# Shaping a minibinder against YdaF

The target is the ribosomal N-acetyltransferase YdaF, from the Terrabacteria group: MKQILTNFSKNFVEKRGIKWGIELKGTDGIIGTIGFQEWFHEHKRAELSYALFPNYWGKGYATEAVSKVISYGFKELDLTRIGAIVFIENKASNKLLTNLGFKKEGILRDYMYQNDVSFDTNLYSLLSVKP

The starting design is a 72-residue minibinder: SIYERLVGKNSELASKYLSEEEKKRYDKRVAFFLRFGDNEPLLKSFERLVEKENLTDKEIIESFDKMLEGMI

The predicted pose of the binder on its target:
């Protein structure tokens, strides 16, 4: 089963990020999004993010899309580090990242704020393979 | 719009259909979603799903909240 990634981000035009839609052949419209944000070209790093509609979970689509985007980031965007922040309680995403070789670097305390509440996130990173 | 009803500090659908505890969790997920930015294509595809499946307001918030649960 093939996924097709398409660019649609204003951040790509300004070179601060890049975002793709996740599509399956035979479905009308995208089933999720994936991409890089907070792309610091001078420091060769970016933050990974994705979302996928729940009726497409458990079928390997997220892993396939994330793997392709990681490879693209290292090979085509010349990144040396791909980061990700994840809610501590998001077990599926924490497991996906560790299964793909991300290292948990720690907890970002009060990193996010919404509706008068601050909350922590996990911080993960993946480094490109060195010669 | 479906977007305005789903996101924002005082989302109509979250306030109407989620418990206080569920709303706290939902708001954290929305903060993360808004950080990503450039979500218009995803939201347009979600609107198509809502229309195609003829989802009720309760089903709309539940489906969207579940999508956010899996987001990183």
């Amino acid at each position: 089963m093939k996924q097709i990634l398409t660019n649609f981000s204003k951040n790509f035009v300004e070179k601060r990020g890049i975002k793709w839609g996740i599509e399956l052949k035979g479905t009308d419209g995208i089933i999720g999004t994936i991409g890089f944000q907070e792309w610091f070209h001078e420091h060769k790093r970016a933050e990974l993010s994705y979302a996928l509609f729940p009726n497409y979970w458990g079928k390997g689509y997220a892993t396939e899309a994330v793997s392709k985007v990681i490879s693209y980031g290292f090979k085509e965007l010349d990144l040396t580090r791909i980061g990700a922040i994840v809610f501590i309680e998001n077990k599926a995403s924490n497991k996906l990242l560790t299964n793909l070789g991300f290292k948990k670097e720690g907890i970002l305390r009060d990193y996010m704020y919404q509706n008068d509440v601050s909350f922590d996130t996990n911080l993960y990173s993946l480094l490109s393979v060195k010669p | 719009s479906i977007y305005e009803r789903l996101v924002g500090k005082n989302s109509e659908l979250a306030s109407k259909y989620l418990s206080e505890e569920e709303k706290k969790r939902y708001d954290k997920r929305v903060a993360f979603f808004l950080r990503f930015g450039d979500n218009e294509p995803l939201l347009k595809s979600f609107e198509r799903l809502v229309e195609k499946e003829n989802l009720t307001d309760k089903e709309i918030i539940e489906s969207f909240d579940k999508m956010l649960e899996g987001m990183i």

The site spans several target strands and their neighboring loops. Binder helix 3 lies against target Ile85, Phe87 and Met112, while helices 4 and 5 gather around target Phe53. The binder's last residue, Ile72, forms a backbone hydrogen bond with target Tyr50.

All structures and outcomes here are computed predictions, not measurements, and real binding may differ. Each candidate is built on and compared with the best design so far, called the reference. Replacements come in pairs, so their individual effects can only be inferred.

## The three helices facing the target

What happens with Phe32Met in helix 3 and Gly70Gln in helix 5? Predicted binding is much stronger, and this candidate becomes the reference. Met32 keeps the phenylalanine's contacts with target Ile85, Phe87 and Met112. Gly70 offers only a backbone hydrogen bond to target Ser93; Gln70 keeps it, adds another to Asn90 and rests against Trp57 and Ala92. Filling that space plausibly helps, though the flexible methionine may contribute too.

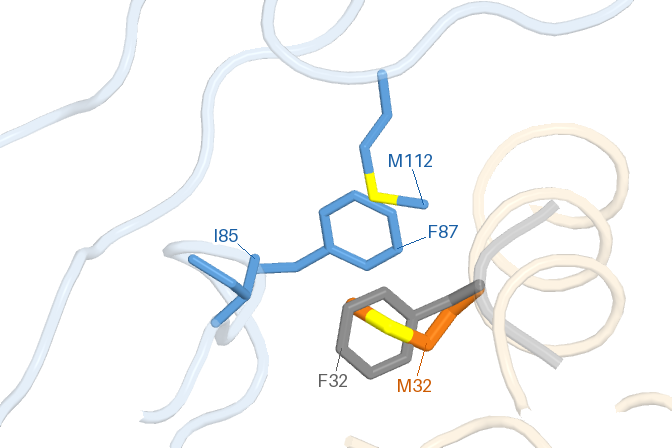
Phe32Met, with the old side chain in gray, the new one in orange, and target Ile85, Phe87 and Met112 in blue. In every panel, a dashed line is a polar contact in that particular model; the text follows the consensus of the predictions, so the two can differ.

How does the design respond to Met32Arg with Leu42Met in helix 4? It becomes a far poorer predicted binder, and neither new residue can be placed reliably. Arginine would bring a charge into the hydrophobic patch around position 32, while methionine may fit less snugly than leucine against target Thr33, Ala51 and Phe53.

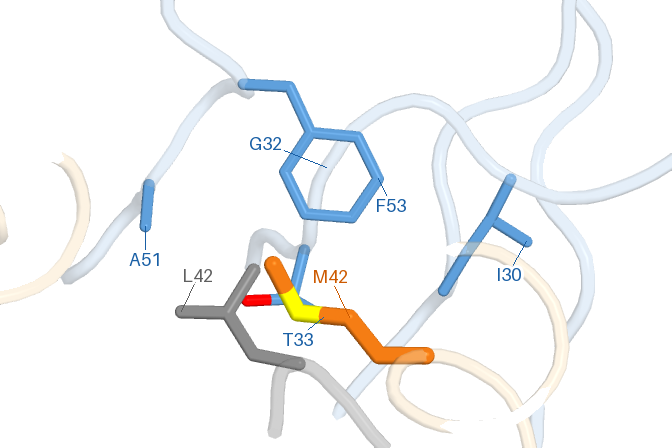
Leu42Met beside target Ile30, Gly32, Thr33, Ala51 and Phe53.

What about Pro41Ala in helix 4 and Glu69Arg in helix 5? The calculation strongly disfavors the pair. Alanine keeps proline's contact with target Phe8, but where Glu69 leans on target Trp57, arginine only grazes Asn90. The lost contact, the reversed charge or the removal of proline's rigidity could each be responsible.

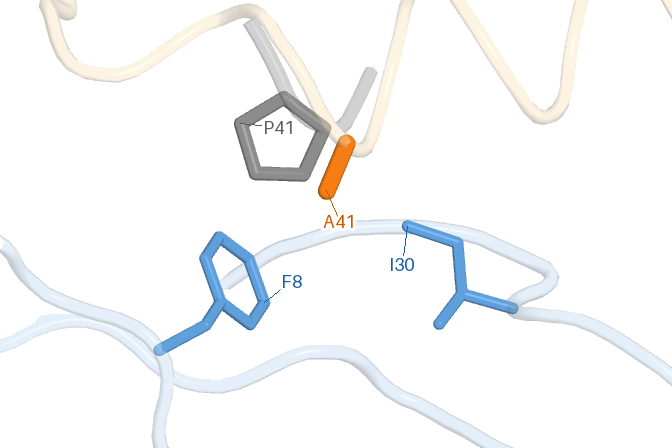
Pro41Ala near target Phe8 and Ile30.

What do Arg35Ile in helix 3 and Pro41Trp do? The modelled interaction gets much weaker, with no dependable arrangement for either residue. In the reference, Arg35 forms salt bridges with target Glu38 and Glu47, hydrogen-bonds to Tyr111 and lies against Met112. Isoleucine cannot supply those polar interactions, and tryptophan may be too bulky for proline's place by target Phe8.

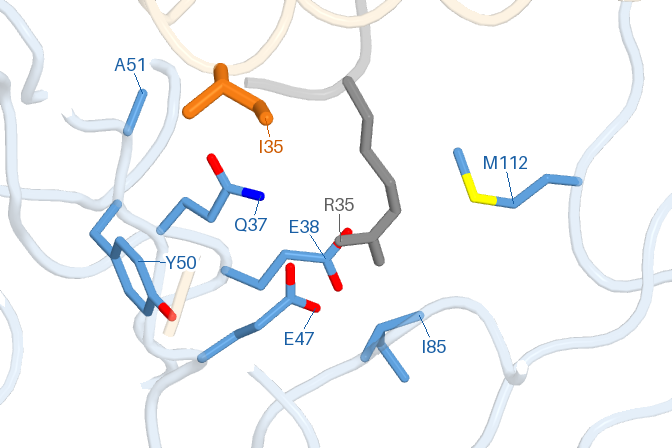
Arg35Ile, laid onto the reference pose, with target residues including Glu38, Glu47 and Met112.

How do Arg29Asn in helix 3 and Phe46Tyr in helix 4 fare? This candidate underperforms in silico. Position 29 only brushes target Phe87 before and after, and either ring at 46 meets target Phe53. Elsewhere, binder Arg48 gains a salt bridge to target Asp28, but helix 3 loses packing, including that of Met32 on target Met112. That loosening may matter, since the replaced residues' own contacts explain little.

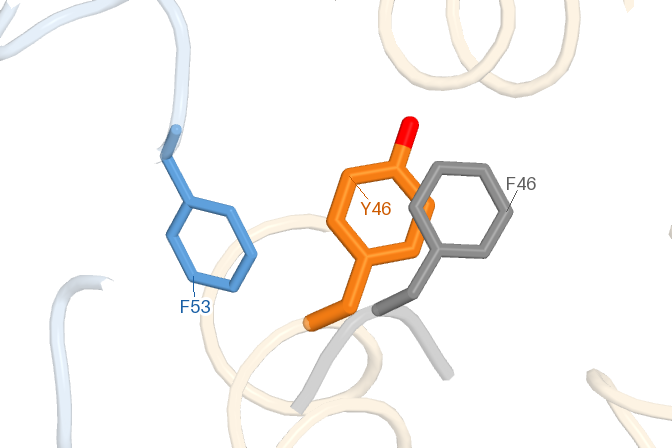
Phe46Tyr next to target Phe53.

What follows from Lys9Tyr in an early binder loop and Ser45Ile in helix 4? Predicted binding is weaker. Position 9 stays at the fringe, near target Asn115, and isoleucine touches target Ile30 and Phe53 just as serine does. The contacts offer no clear reason for the decline.

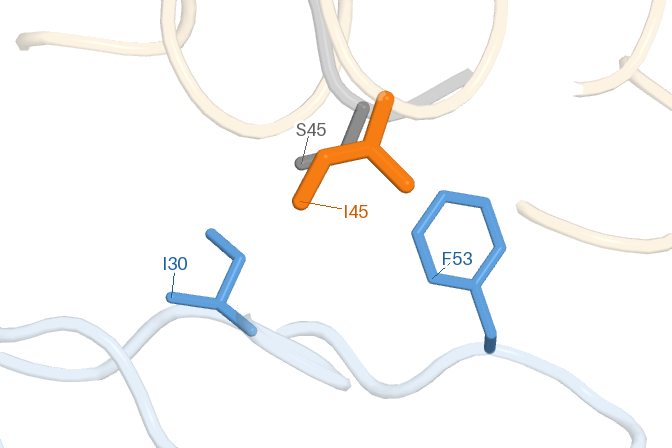
Ser45Ile with target Ile30 and Phe53.

And if helix 3 takes both Lys28Phe and Leu34His? The result is a much poorer predicted binder, in which the placement of both residues is uncertain. Lys28 suits its surroundings: its hydrocarbon stem can lie along target Phe87 and Phe119 while its charged tip pairs with Glu89. Phenylalanine cannot form that salt bridge. Leu34 hardly reaches target Gln114, though replacing it could disturb the binder itself.

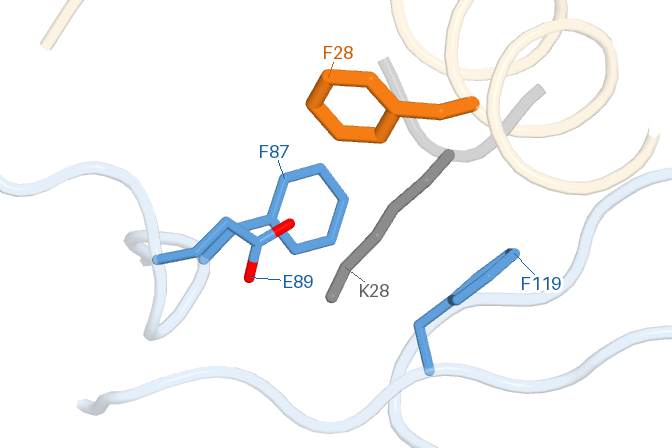
Lys28Phe, superimposed on the reference pose, with target Phe87, Glu89 and Phe119.

## Around the target's Phe53 loop

What comes of Ser45Glu together with Ser63Tyr in helix 5? The candidate outperforms the reference in silico and takes its place, carrying Met32 and Gln70 along. Glu45 retains the contacts with target Ile30 and Phe53 and extends to Gly29. Ser63 has no consistent partner, whereas tyrosine lies across target Phe53, Pro54 and Asn55. Broader coverage of these loops by either longer side chain is a reasonable explanation.

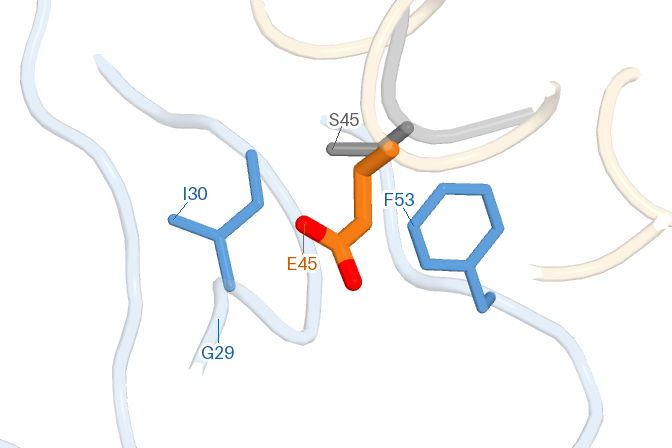
Ser45Glu alongside target Gly29, Ile30 and Phe53.

Does anything change with Phe36Ser, in the loop after helix 3, and Tyr63Leu? Predicted binding is about the same, so the reference stays. Phe36's packing against target Lys19, Thr33, Ser49 and Tyr50 gives way to a hydrogen bond from serine to Ser49. Leu63 keeps only target Pro54. The new bond may offset the lost surface, and neither aromatic ring appears indispensable.

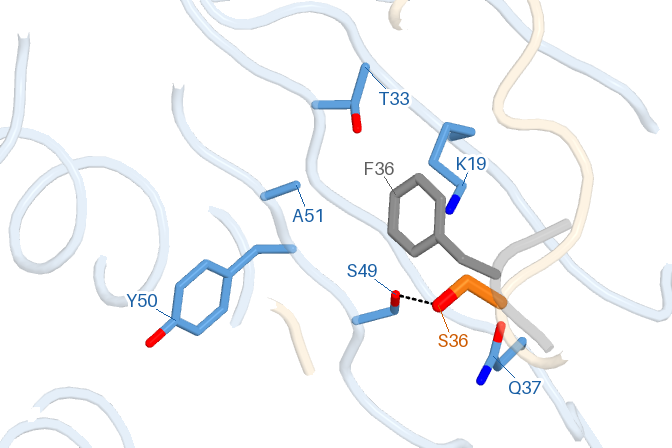
Phe36Ser among target residues including Lys19, Thr33, Ser49 and Tyr50.

What if the helix 4 neighbors change together, as Glu45Phe and Phe46Trp? The calculation heavily disfavors them and settles on no trustworthy position for either. Glu45 and Phe46 both already touch target Phe53, so enlarging them side by side may crowd that surface.

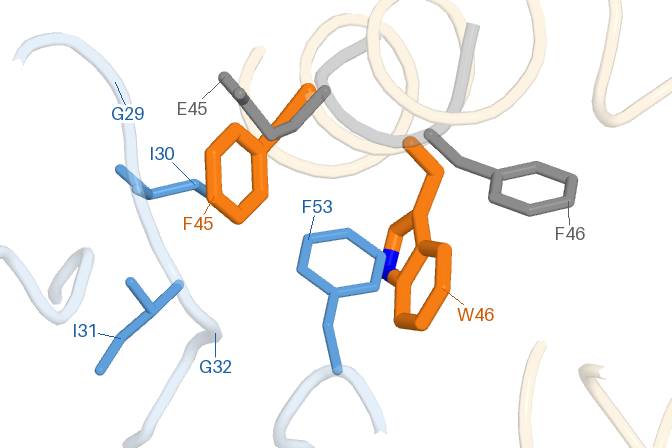
Glu45Phe and Phe46Trp, laid onto the reference pose, with target Gly29 through Gly32 and Phe53.

How does helix 5 take Met67Trp and Gln70Asn? The modelled interaction weakens sharply. Trp67 meets target Phe53 and Pro54, as methionine does. The shorter Asn70 keeps the backbone hydrogen bonds and the contact with target Trp57 but no longer reaches Ala92. Binder Tyr63 also loses target Asn55, and binder Ile72 loses target Leu48, suggesting that this end of the binder sits less well.

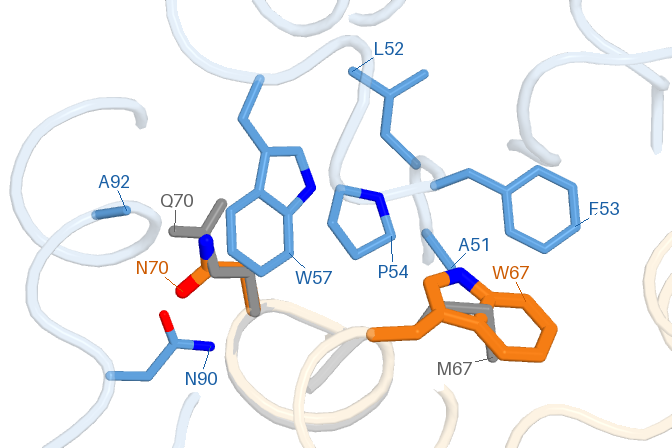
Gln70Asn and Met67Trp with target residues including Phe53, Pro54, Trp57 and Ala92.

## The Glu89 patch and the binder's tail

What is the effect of Lys28Val with Gln70Phe? Predicted binding is far weaker. Valine still touches target Phe87 and Phe119 but gives up the salt bridge to Glu89. Phe70 adds target Tyr50, Leu52 and Ala62 to its neighbors, yet loses the backbone hydrogen bonds to Asn90 and Ser93. Extra hydrophobic contact apparently does not make up for the missing polar links.

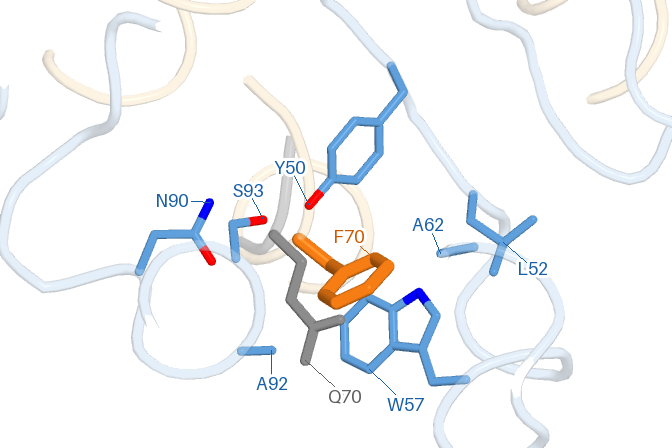
Gln70Phe amid target Tyr50, Leu52, Trp57, Ala62, Asn90, Ala92 and Ser93.

What about Lys28Arg with Ile72Gln at the binder's C terminus? This candidate underperforms by a wide margin in silico. Ile72 nestles among target Leu48, Ser49, Tyr50 and Val86; glutamine loses that packing and the backbone bond to Tyr50. Arg28, though still positive, finds no stable partner. The binder shifts, and helix 3 loses contacts with target Ile85, Gln114 and Asn115. Losing a hydrophobic anchor could cause this, although arginine may share the blame.

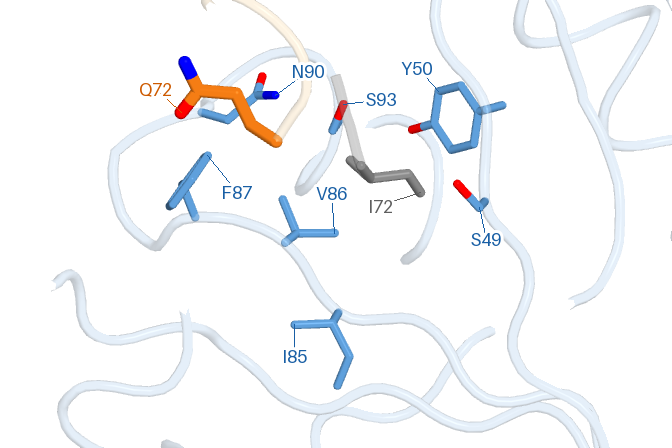
Ile72Gln with target residues including Ser49, Tyr50, Val86 and Asn90.

## The interface rim and the strands beneath

How do Asp38Gln, in the loop before helix 4, and Tyr63Trp perform? They make a much poorer predicted binder, with neither residue reliably located. Asp38 only skims target Asn11 and Lys19, but it might stabilize the start of helix 4, as aspartates often do. Tryptophan may also fit poorly by target Pro54, where both tyrosine and leucine can sit.

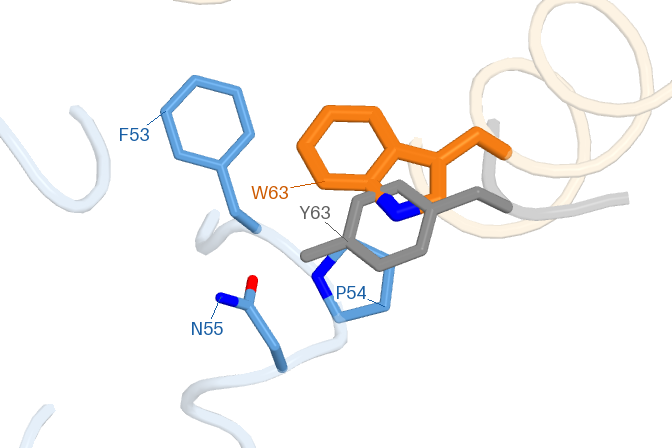
Tyr63Trp beside target Phe53, Pro54 and Asn55.

Where do Phe46Ile and Glu69Asp lead? The modelled interaction gets weaker. Isoleucine preserves the contact with target Phe53. Asp69, however, lacks Glu69's backbone hydrogen bond to target Asn90, and binder Gln70 loses its own bond to that residue. The end of helix 5 may be sensitive to small changes in geometry even when charge is conserved.

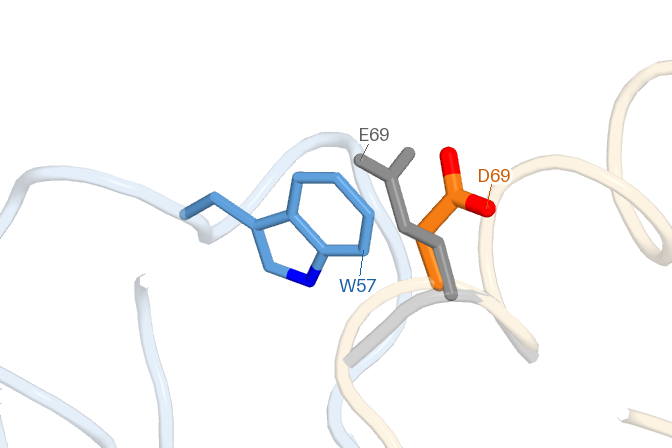
Glu69Asp near target Trp57.

What do Arg35Met and Pro41Asn bring? They are strongly disfavored by the calculation, which leaves both positions unresolved. In this reference, Arg35 pairs with target Glu47 and rests on Met112; methionine could mimic the packing but not the charge. Pro41 makes only glancing contact with target Ile30, so any contribution from it may lie in shaping helix 4.

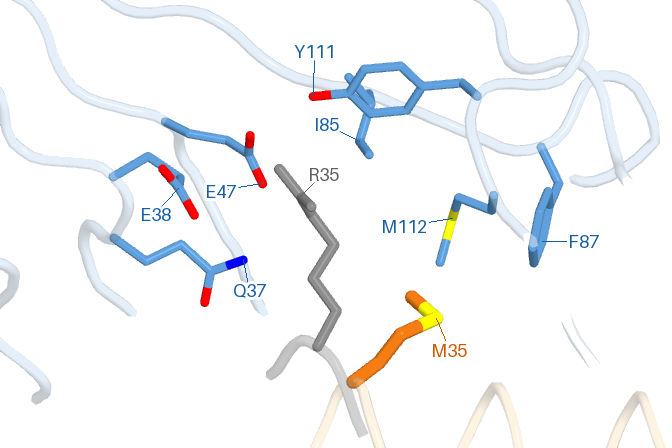
Arg35Met, superimposed on the reference pose, with target residues including Glu38, Glu47, Tyr111 and Met112.

## The whole interface

The best design carries Phe32Met, Ser45Glu, Ser63Tyr and Gly70Gln. It is a far better predicted binder than the start, and its interface is modelled with confidence.

Its sequence is: SIYERLVGKNSELASKYLSEEEKKRYDKRVAMFLRFGDNEPLLKEFERLVEKENLTDKEIIEYFDKMLEQMI

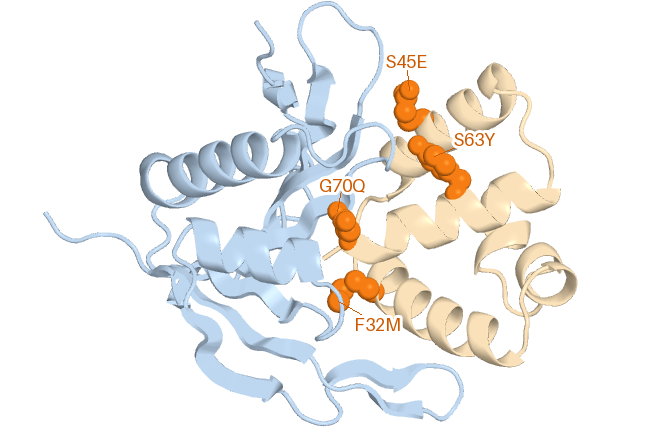
The final complex, with the target in pale blue, the binder in pale orange and side chains that differ from the start as orange spheres.

Along binder helix 3, the predictions favor a hydrophobic residue flanked by positive charges: Met32 on target Ile85, Phe87 and Met112, with Lys28 reaching target Glu89 and Arg35 reaching target Glu47. Around target Phe53, they favor close packing by binder Leu42, Glu45, Phe46, Tyr63 and Met67, with proline retained at 41. Serine at 36 and leucine at 63 are tolerated together.

At the tail, the predictions favor Glu69 and Gln70 with their backbones bonded to target Asn90, the glutamine also spanning target Trp57 and Ala92, and a hydrophobic Ile72 against the target's Tyr50 strand. With the caution that no replacement is tested alone, they argue against removing the charges at 28 and 35, putting a charge at 32 or a polar residue at 72, introducing tryptophan around target Phe53, and trading the tail's backbone hydrogen bonds for bulk.